The target is a bacterial aspartate racemase: MKTIGLIGGTSWTSTIEYYRVLNEEVARRLGGLNCCQMVIYNVQFSELEGAMHSGRWDDAANILSTAAGKLQAAGADAVVMCSNLIHRMYDQVQGAVEVPVLHLGDALAADIKAKGYKKVALLGARHTMQETFYRGRIAEKSGAEILIPNDADCQYIDTAIFSRMCANVYLDEDRARFLSIIAELQAQGAEAVILGCTELPVLLPETPIPQLSSIDLHCLYAVNWAMAA

The starting minibinder is: MSAGSELRNSYFGDGTPERRLLDAALALAGDVARTSPDAAVRARARRKYRSIYRMYYMLMYDYENNDPEKYEIFLDFLRDVRDEFSPDAQ

This is the structural model for those sequences.
């Protein structure tokens, strides 16, 4: 298999999930004691956060581009950016290296297209649901329509994630309300639902339509790429 | 200097009470997660430590990050973590 480079530290807590899922997927495919061939470069999150917090987006892009360059020099055959938000700087990072940077939105789009879905729901933080570059990229690459909840439900979902689930509080009434929102989107023709943050699979172990986990699909996409002939 | 970057910095800028609270909560939870003799306490401290990172990420990267309700919820969470893992509470 080819070697996958991870830009980690964005934050390091999401990087742990990428590490786990990549290794589990390779072990599932190859069996035995097989694992994912990888290099990880953790950026200094306080420096990346400081740049983004101050609106210094060029400095933030340079931090990530430098990380990609180090991964390529260390033998990575492709690069994975281990969080959703830093994909805002994808073009700059891809421009800094010759190896492909595997985009999260392309991973989702590939699965949606392979499954033949025409309409797919997206749940996540309000910012994730409303960013047109994320939703637009998935729609363009998959050919599917991406549905989001109405404004009131988007606000409710964002509050539930931030105020409760991020603090490790998972309520039965939140689960019931999220399932109701998914049923409304299903009634609009949604055939699957993108769970756009890591808290949502914990709240929603089962849904009335198939779930598309963003980290799982990104890791699956990367392993598919690394094992291709 | 852009007004948007100054507003974001005023929440948890260097030397602010909010930055000091954030740093204290992370240090206390991190220390307990590493050093407590009780595995359940270490796991709870580690979960609280990860929650701080996750909530900070959502709060600081949302371009509407001057939402006073979210800000106060996060500060209350930080105070609760500091108080739970302070040596006086042990």
């Amino acid at each position: 298999m080819k070697t996958i480079g991870l830009i980690g530290g964005t934050s390091w807590t999401s990087t742990i999930e990428y590490y786990r899922v990549l290794n589990e997927e390779v072990a599932r495919r190859l069996g035995g004691l097989n694992c994912c061939q990888m290099v990880i470069y953790n950026v200094q999150f306080s420096e990346l956060e400081g740049a983004m917090h101050s609106g210094r987006w060029d400095d933030a892009a340079n931090i990530l581009s430098t990380a990609a360059g180090k991964l390529q020099a260390a033998g990575a055959d492709a690069v994975v950016m281990c969080s959703n938000l830093i994909h805002r700087m994808y073009d700059q990072v891809q421009g800094a290296v010759e190896v492909p940077v595997l985009h999260l939105g392309d991973a989702l789009a590939a699965d949606i297209k392979a499954k033949g879905y025409k309409k797919v729901a997206l749940l996540g933080a309000r910012h994730t649901m409303q960013e047109t570059f994320y939703r637009g990229r998935i729609a363009e690459k998959s050919g599917a329509e991406i549905l989001i909840p109405n404004d009131a439900d988007c606000q409710y979902i964002d509050t539930a994630i931030f105020s409760r689930m991020c603090a490790n509080v998972y309520l039965d009434e939140d689960r019931a309300r999220f399932l109701s929102i998914i049923a409304e989107l299903q009634a609009q023709g949604a055939e699957a639902v993108i769970l756009g943050c890591t808290e949502l699979p914990v709240l929603l172990p089962e849904t009335p339509i198939p779930q598309l986990s963003s980290i799982d699909l990104h890791c699956l996409y990367a392993v598919n790429w690394a094992m291709a002939a | 200097m852009s007004a948007g970057s100054e507003l974001r910095n005023s929440y948890f800028g260097d030397g602010t009470p909010e930055r000091r609270l954030l740093d204290a909560a992370l240090a206390l939870a991190g220390d307990v997660a590493r050093t407590s003799p009780d595995a359940a306490v270490r796991a709870r401290a580690r979960r609280k430590y990860r929650s701080i990172y996750r909530m900070y990420y959502m709060l600081m990267y949302d371009y509407e990050n001057n939402d006073p309700e979210k800000y106060e919820i996060f500060l209350d969470f930080l105070r609760d973590v500091r108080d739970e893992f302070s040596p006086d509470a042990q």

All structures here are computed, and each mutation's effect is inferred from the predicted interface rather than measured.

Q: Binder Arg47 grazes target Asn168, Tyr53 rests on target Trp12 and Phe45, and Tyr61 lies against target Leu85. Should p.Arg47Gln + p.Tyr53Gln + p.Tyr61Phe be considered a downgrade from the start?

A: No, a predicted upgrade, and it becomes the working design. Gln47 settles against target Asn168, Gln53 keeps target Trp12, and Phe61 meets target Phe45, Met52 and Leu85. Better nonpolar packing may outweigh hydrogen bonds lost elsewhere, though no single mutation can take the credit.

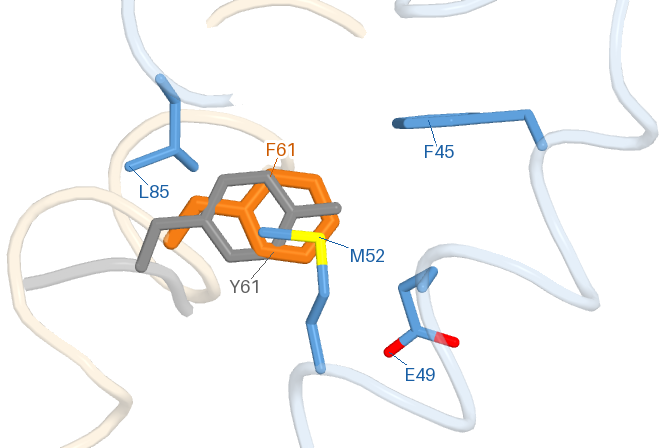
Binder p.Tyr61Phe, old side chain gray and new orange, with target Phe45, Met52 and Leu85 in blue. These views use one predicted model apiece and draw its polar contacts as dashes; only those that persist from model to model count as bonds in the text.

Q: Binder Ser51 hydrogen-bonds to the backbone of target Cys166, Met55 covers target Phe162 and Cys166, and Tyr57 touches target Phe45 and Leu85. How would you characterise p.Ser51Asp + p.Met55Glu + p.Tyr57Phe?

A: Predicted binding is greatly impaired. No reliable pose emerges, but placing acids beside a largely nonpolar patch is a plausible cause.

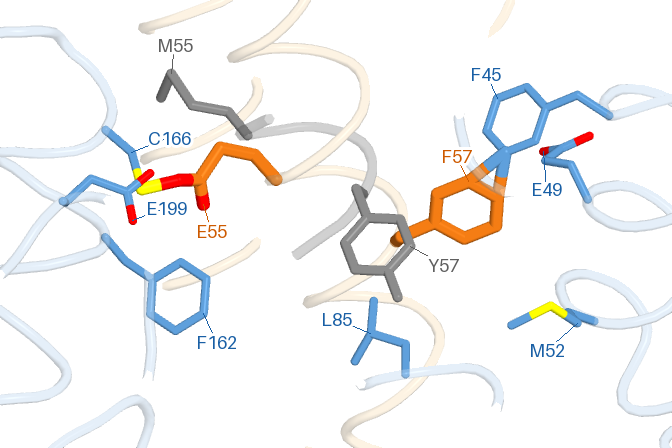
Binder p.Met55Glu + p.Tyr57Phe with target Phe45, Leu85, Phe162 and Cys166.

Q: Binder Lys70 forms a salt bridge with target Asp158 and leans on target Phe162, near the like charge of target Arg126. Should we expect p.Lys70Gly to leave binding intact, or change it?

A: Change it for the worse, the prediction says. Gly70 only brushes target Phe162. Losing the salt bridge and packing probably costs more than any relief from repulsion, and glycine may loosen the helix.

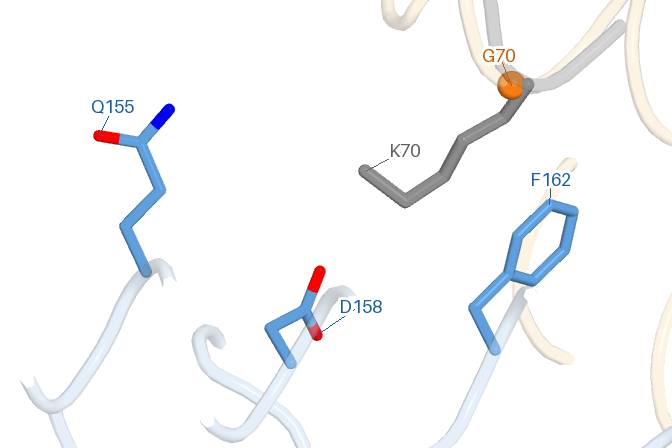
Binder p.Lys70Gly with target Asp158 and Phe162.

Q: Binder Phe61 sits among target Phe45, Met52 and Leu85. Does p.Phe61Tyr represent an improvement?

A: No; modelled binding is neither better nor worse, so Phe61 stays. Tyr61 touches target Leu85 and His127 and hydrogen-bonds to that leucine's backbone, apparently a fair trade for the lost packing.

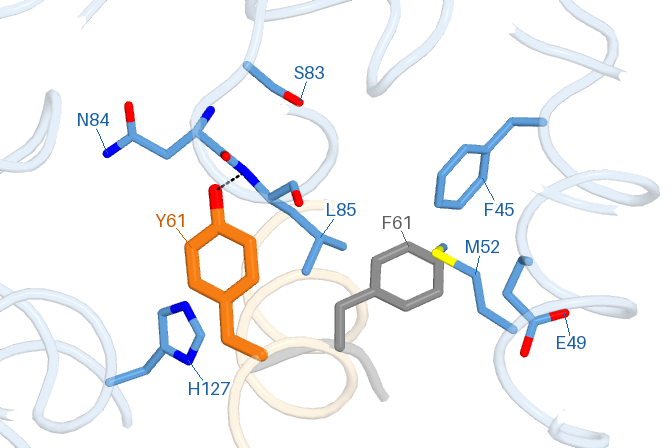
Binder p.Phe61Tyr with target Phe45, Leu85 and His127.

Q: Binder Met1, at the chain's tip, has no lasting target contact. Is binding increased, decreased or unchanged by p.Met1Lys?

A: Unchanged in the prediction, and the mutation is not kept. Lysine finds no partner either, which probably explains the indifference.

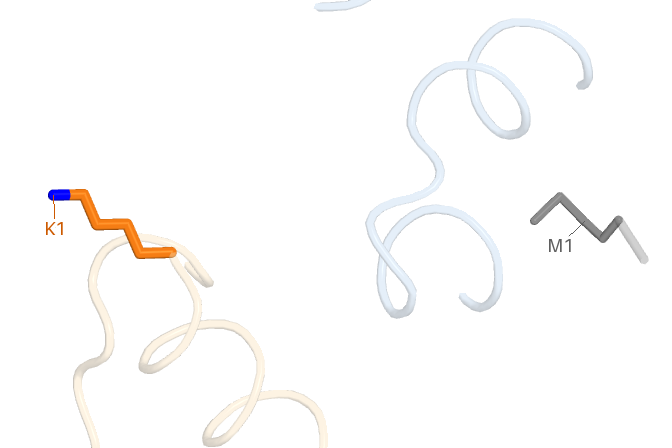
Binder p.Met1Lys, the old binder overlaid on the new pose, with no target residue close enough to draw.

Q: Ser5 and Glu6, in the binder's first helix, make no consistent target contact, while its Leu59 touches target Phe162. With p.Ser5Trp + p.Glu6Trp + p.Leu59Trp, would the binder hold on more firmly?

A: No, it is predicted to hold about as firmly, and the working design stands. Trp5 reaches target Trp57 and Trp6 reaches target Ser54 and Gly55, but Trp59 only skims target Phe162. Gains and losses may cancel.

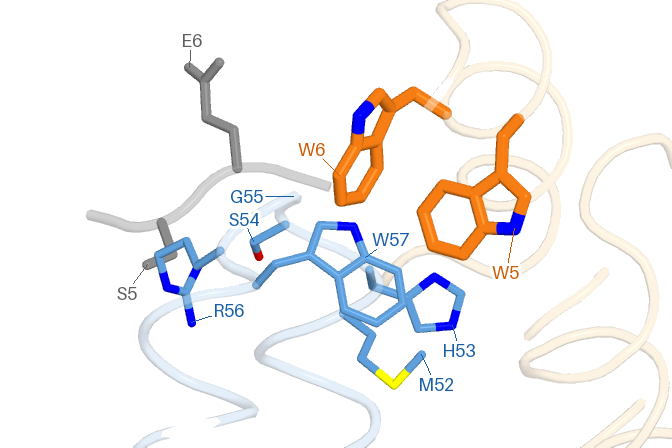
Binder p.Ser5Trp + p.Glu6Trp, the old binder overlaid on the new pose, with target Ser54, Gly55 and Trp57.

Q: Binder Tyr57, in the third helix, lies against target Phe45 and Leu85. Is p.Tyr57Phe alone a downgrade?

A: No, essentially a lateral move in predicted binding, and it is not retained. Phe57 keeps both contacts and adds target Met52, so the hydroxyl seems dispensable here. Suspicion for the earlier collapse shifts toward p.Ser51Asp, p.Met55Glu or both.

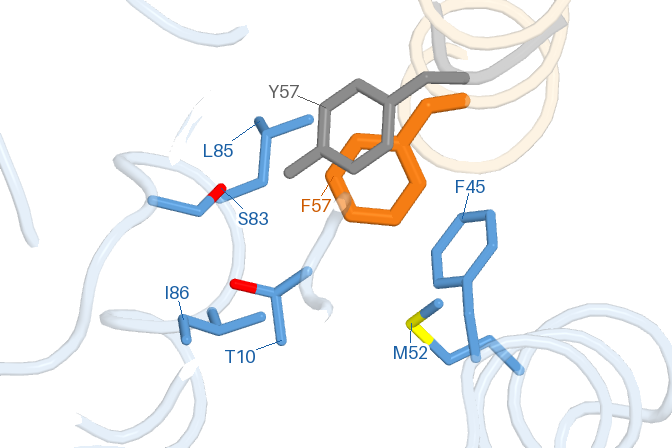
Binder p.Tyr57Phe with target Phe45, Met52 and Leu85.

Q: How would you characterise p.Tyr57Ala, which removes that same ring from beside target Phe45 and Leu85?

A: Computed binding is essentially unchanged, and Tyr57 stays. Ala57 loses steady touch with the target, so the contacts do not explain the tolerance.

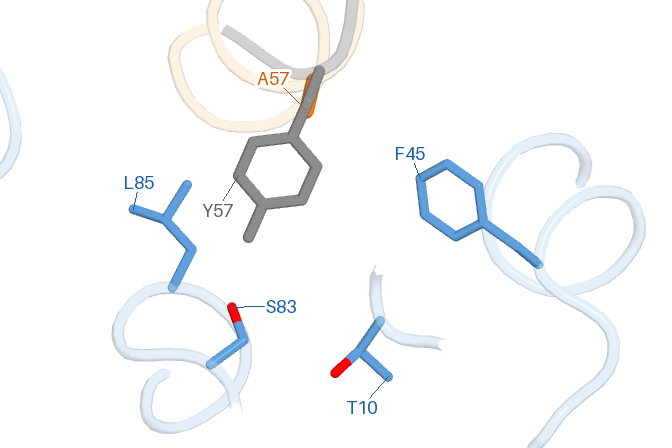
Binder p.Tyr57Ala with target Phe45 and Leu85.

Q: Binder Ser5 has no regular target partner, and Tyr56 both rests on and hydrogen-bonds to target Glu49. Should p.Ser5Gln + p.Tyr56Gln leave binding intact, or change it?

A: Change it for the better, by prediction, and this becomes the working design. Gln56 preserves both interactions, while Gln5 grazes target His53, Ser54 and Gly55. The benefit may be indirect: binder Met60 now meets target Phe45, and binder Tyr57 bonds to the backbone of target Leu85.

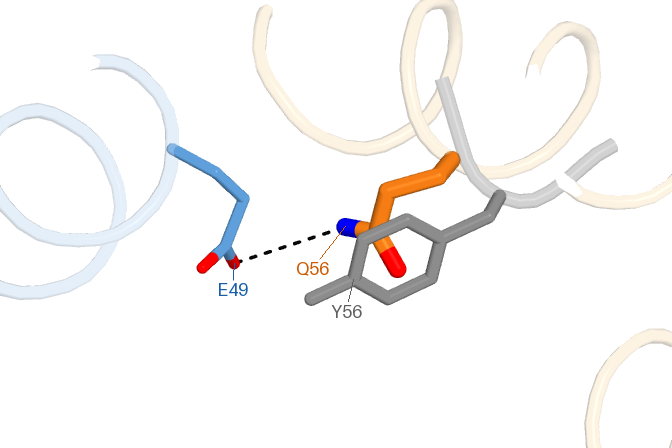
Binder p.Tyr56Gln with target Glu49.

Q: Binder Arg19 pairs with target Glu49, Ser51 bonds to target Cys166, and Met60 nestles among target Phe45, Leu48, Glu49 and Met52. Is p.Arg19Lys + p.Ser51Leu + p.Met60Ile an improvement?

A: No, a large predicted regression, with no trustworthy pose to inspect. Leucine's side chain cannot supply serine's hydrogen bond, and lysine and isoleucine have less reach than the residues they replace. Any of these could contribute.

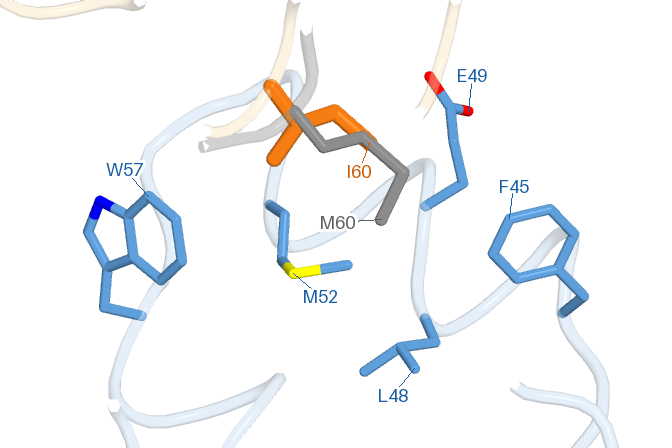
Binder p.Met60Ile with target Phe45, Leu48, Glu49 and Met52.

Q: Binder Gln53 now rests on target Ser11. Would you classify binding after p.Gln53Met as increased, decreased or unchanged?

A: Increased, as modelled, and the mutation joins the working design. Met53 keeps target Ser11 and adds target Thr13 and Phe45. A flexible nonpolar chain probably suits that aromatic neighbour better than an amide does.

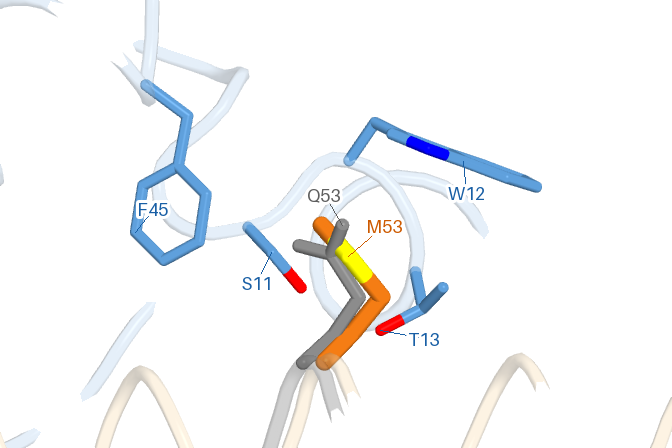
Binder p.Gln53Met with target Ser11, Thr13 and Phe45.

Q: Binder Asn9 brushes target His53, Met55 covers target Phe162 and Cys166, and Asp62 makes a salt bridge to target Arg126 and a hydrogen bond to target His127. Would p.Asn9Tyr + p.Met55Val + p.Asp62Ser hold on more firmly?

A: No, far less firmly in the prediction. Tyr9 and Val55 retain their predecessors' contacts, whereas Ser62 loses both partners. That makes the missing aspartate the likeliest cause, although valine is also a poorer helix former than methionine.

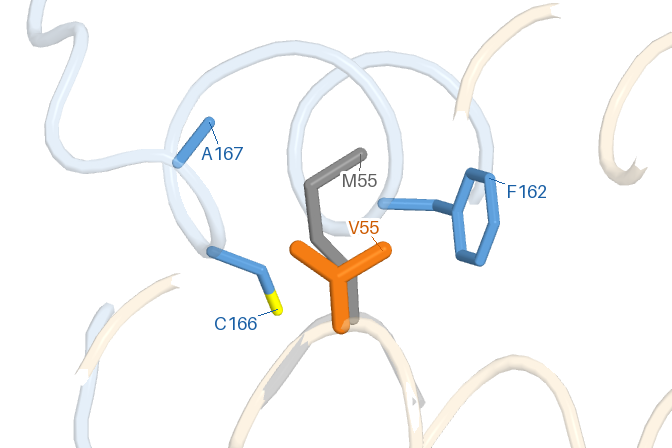
Binder p.Met55Val with target Phe162 and Cys166.

Q: Binder Met53 touches target Ser11, Thr13 and Phe45, and Met58 touches target Ala125 and Phe162. Should p.Met53Tyr + p.Met58Trp count as a downgrade?

A: Yes, a large predicted downgrade. Tyr53 exchanges target Thr13 for Trp12, and Trp58 spreads onto target Asp158, Ile161 and Cys166. Meanwhile binder Tyr57 and Tyr63 lose hydrogen bonds, suggesting that the added bulk displaces the helix.

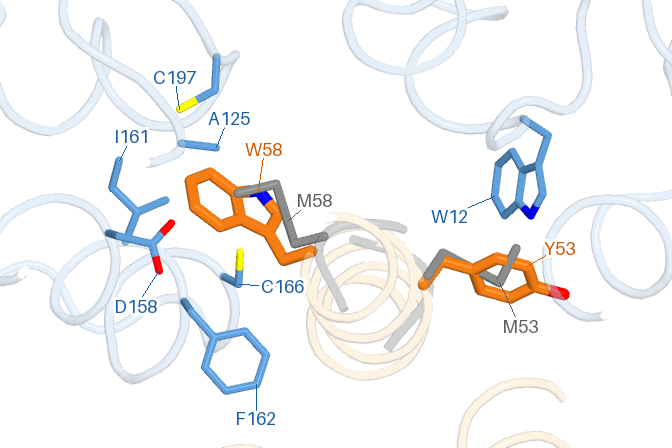
Binder p.Met53Tyr + p.Met58Trp with target Trp12, Ala125, Ile161 and Phe162.

Q: Binder Arg19 forms a salt bridge with target Glu49, and Met53 lies on target Ser11, Thr13 and Phe45. How would you characterise p.Arg19Lys + p.Met53Gln?

A: Modelled binding is severely impaired. Lys19 loses the bridge, and Gln53 merely skims target Trp12. Undoing the methionine's gain probably explains part of the fall, and its size suggests that lysine also substitutes poorly for arginine.

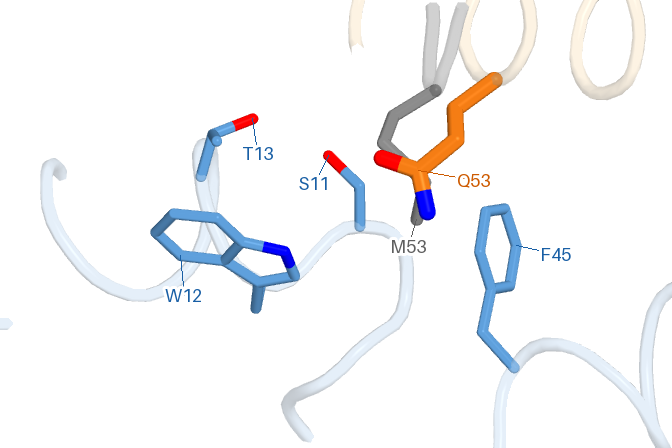
Binder p.Met53Gln with target Ser11, Trp12, Thr13 and Phe45.

Q: Binder Tyr11, in a loop, bonds through its backbone to target His53, Lys70 engages target Asp158 and Phe162, and Phe74 grazes that same phenylalanine. Should p.Tyr11Phe + p.Lys70Ile + p.Phe74Glu leave binding intact, or change it?

A: Change it, and much for the worse by prediction. Without a dependable pose the reason is uncertain, but isoleucine cannot form the salt bridge, and glutamate may disturb nonpolar packing around the binder's fourth helix.

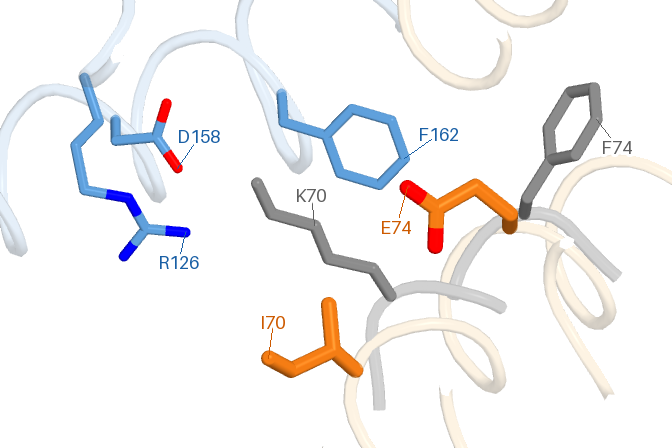
Binder p.Lys70Ile + p.Phe74Glu, overlaid on the working design's pose, with target Arg126, Asp158 and Phe162.

Q: Binder Tyr63 hydrogen-bonds to target Glu49 and lies across target Met52 and His53. Does p.Tyr63Pro represent an improvement?

A: No, a predicted regression. Pro63 gives up those contacts and scarcely reaches target Trp57. Lacking a backbone amide hydrogen, proline may also distort the third helix.

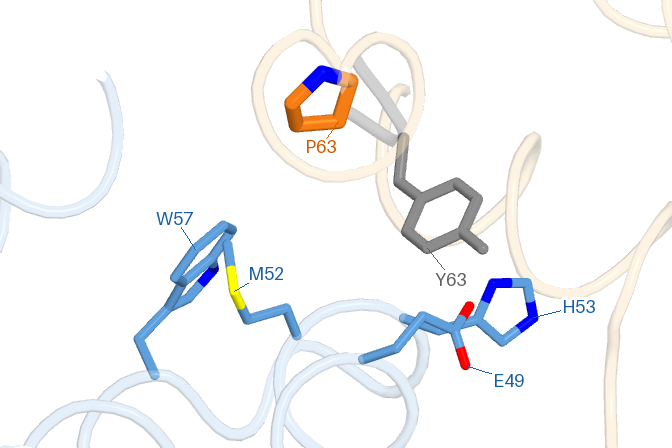
Binder p.Tyr63Pro with target Glu49, Met52, His53 and Trp57.

The best design overall carries p.Ser5Gln + p.Arg47Gln + p.Tyr53Met + p.Tyr56Gln + p.Tyr61Phe. It has a confidently modelled interface and is predicted to bind far better than the start: MSAGQELRNSYFGDGTPERRLLDAALALAGDVARTSPDAAVRARARQKYRSIMRMQYMLMFDYENNDPEKYEIFLDFLRDVRDEFSPDAQ

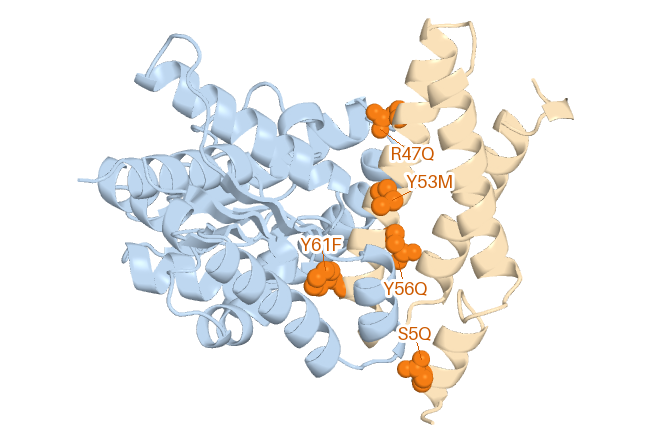
The final complex, target pale blue and binder pale orange, with side chains that differ from the start as orange spheres.

What, then, does this target want? The predictions favour a nonpolar face on the binder's third helix. Met53 and Met60 lie against target Phe45, Met55 and Met58 against target Phe162, and an aromatic residue at binder position 61 against target Leu85. Only Met53 has a benefit shown in isolation; Phe61 and the glutamines at binder positions 5, 47 and 56 are favoured as parts of combinations.

Around that face, the predictions favour complementary charges: binder Lys70 with target Asp158 and, on evidence from combined mutations, binder Arg19 with target Glu49 and binder Asp62 with target Arg126. They also favour keeping binder Tyr63 and, less certainly, a small hydrogen-bond donor at binder position 51. Binder positions 1 and 57 tolerate the substitutions tried, although Tyr57 makes richer contacts in the final design.

The changes to avoid appear to be broken salt bridges, acids at binder positions 51 and 55 together, bulky rings at 53 and 58 together, and glycine or proline in place of helical residues that contact the target.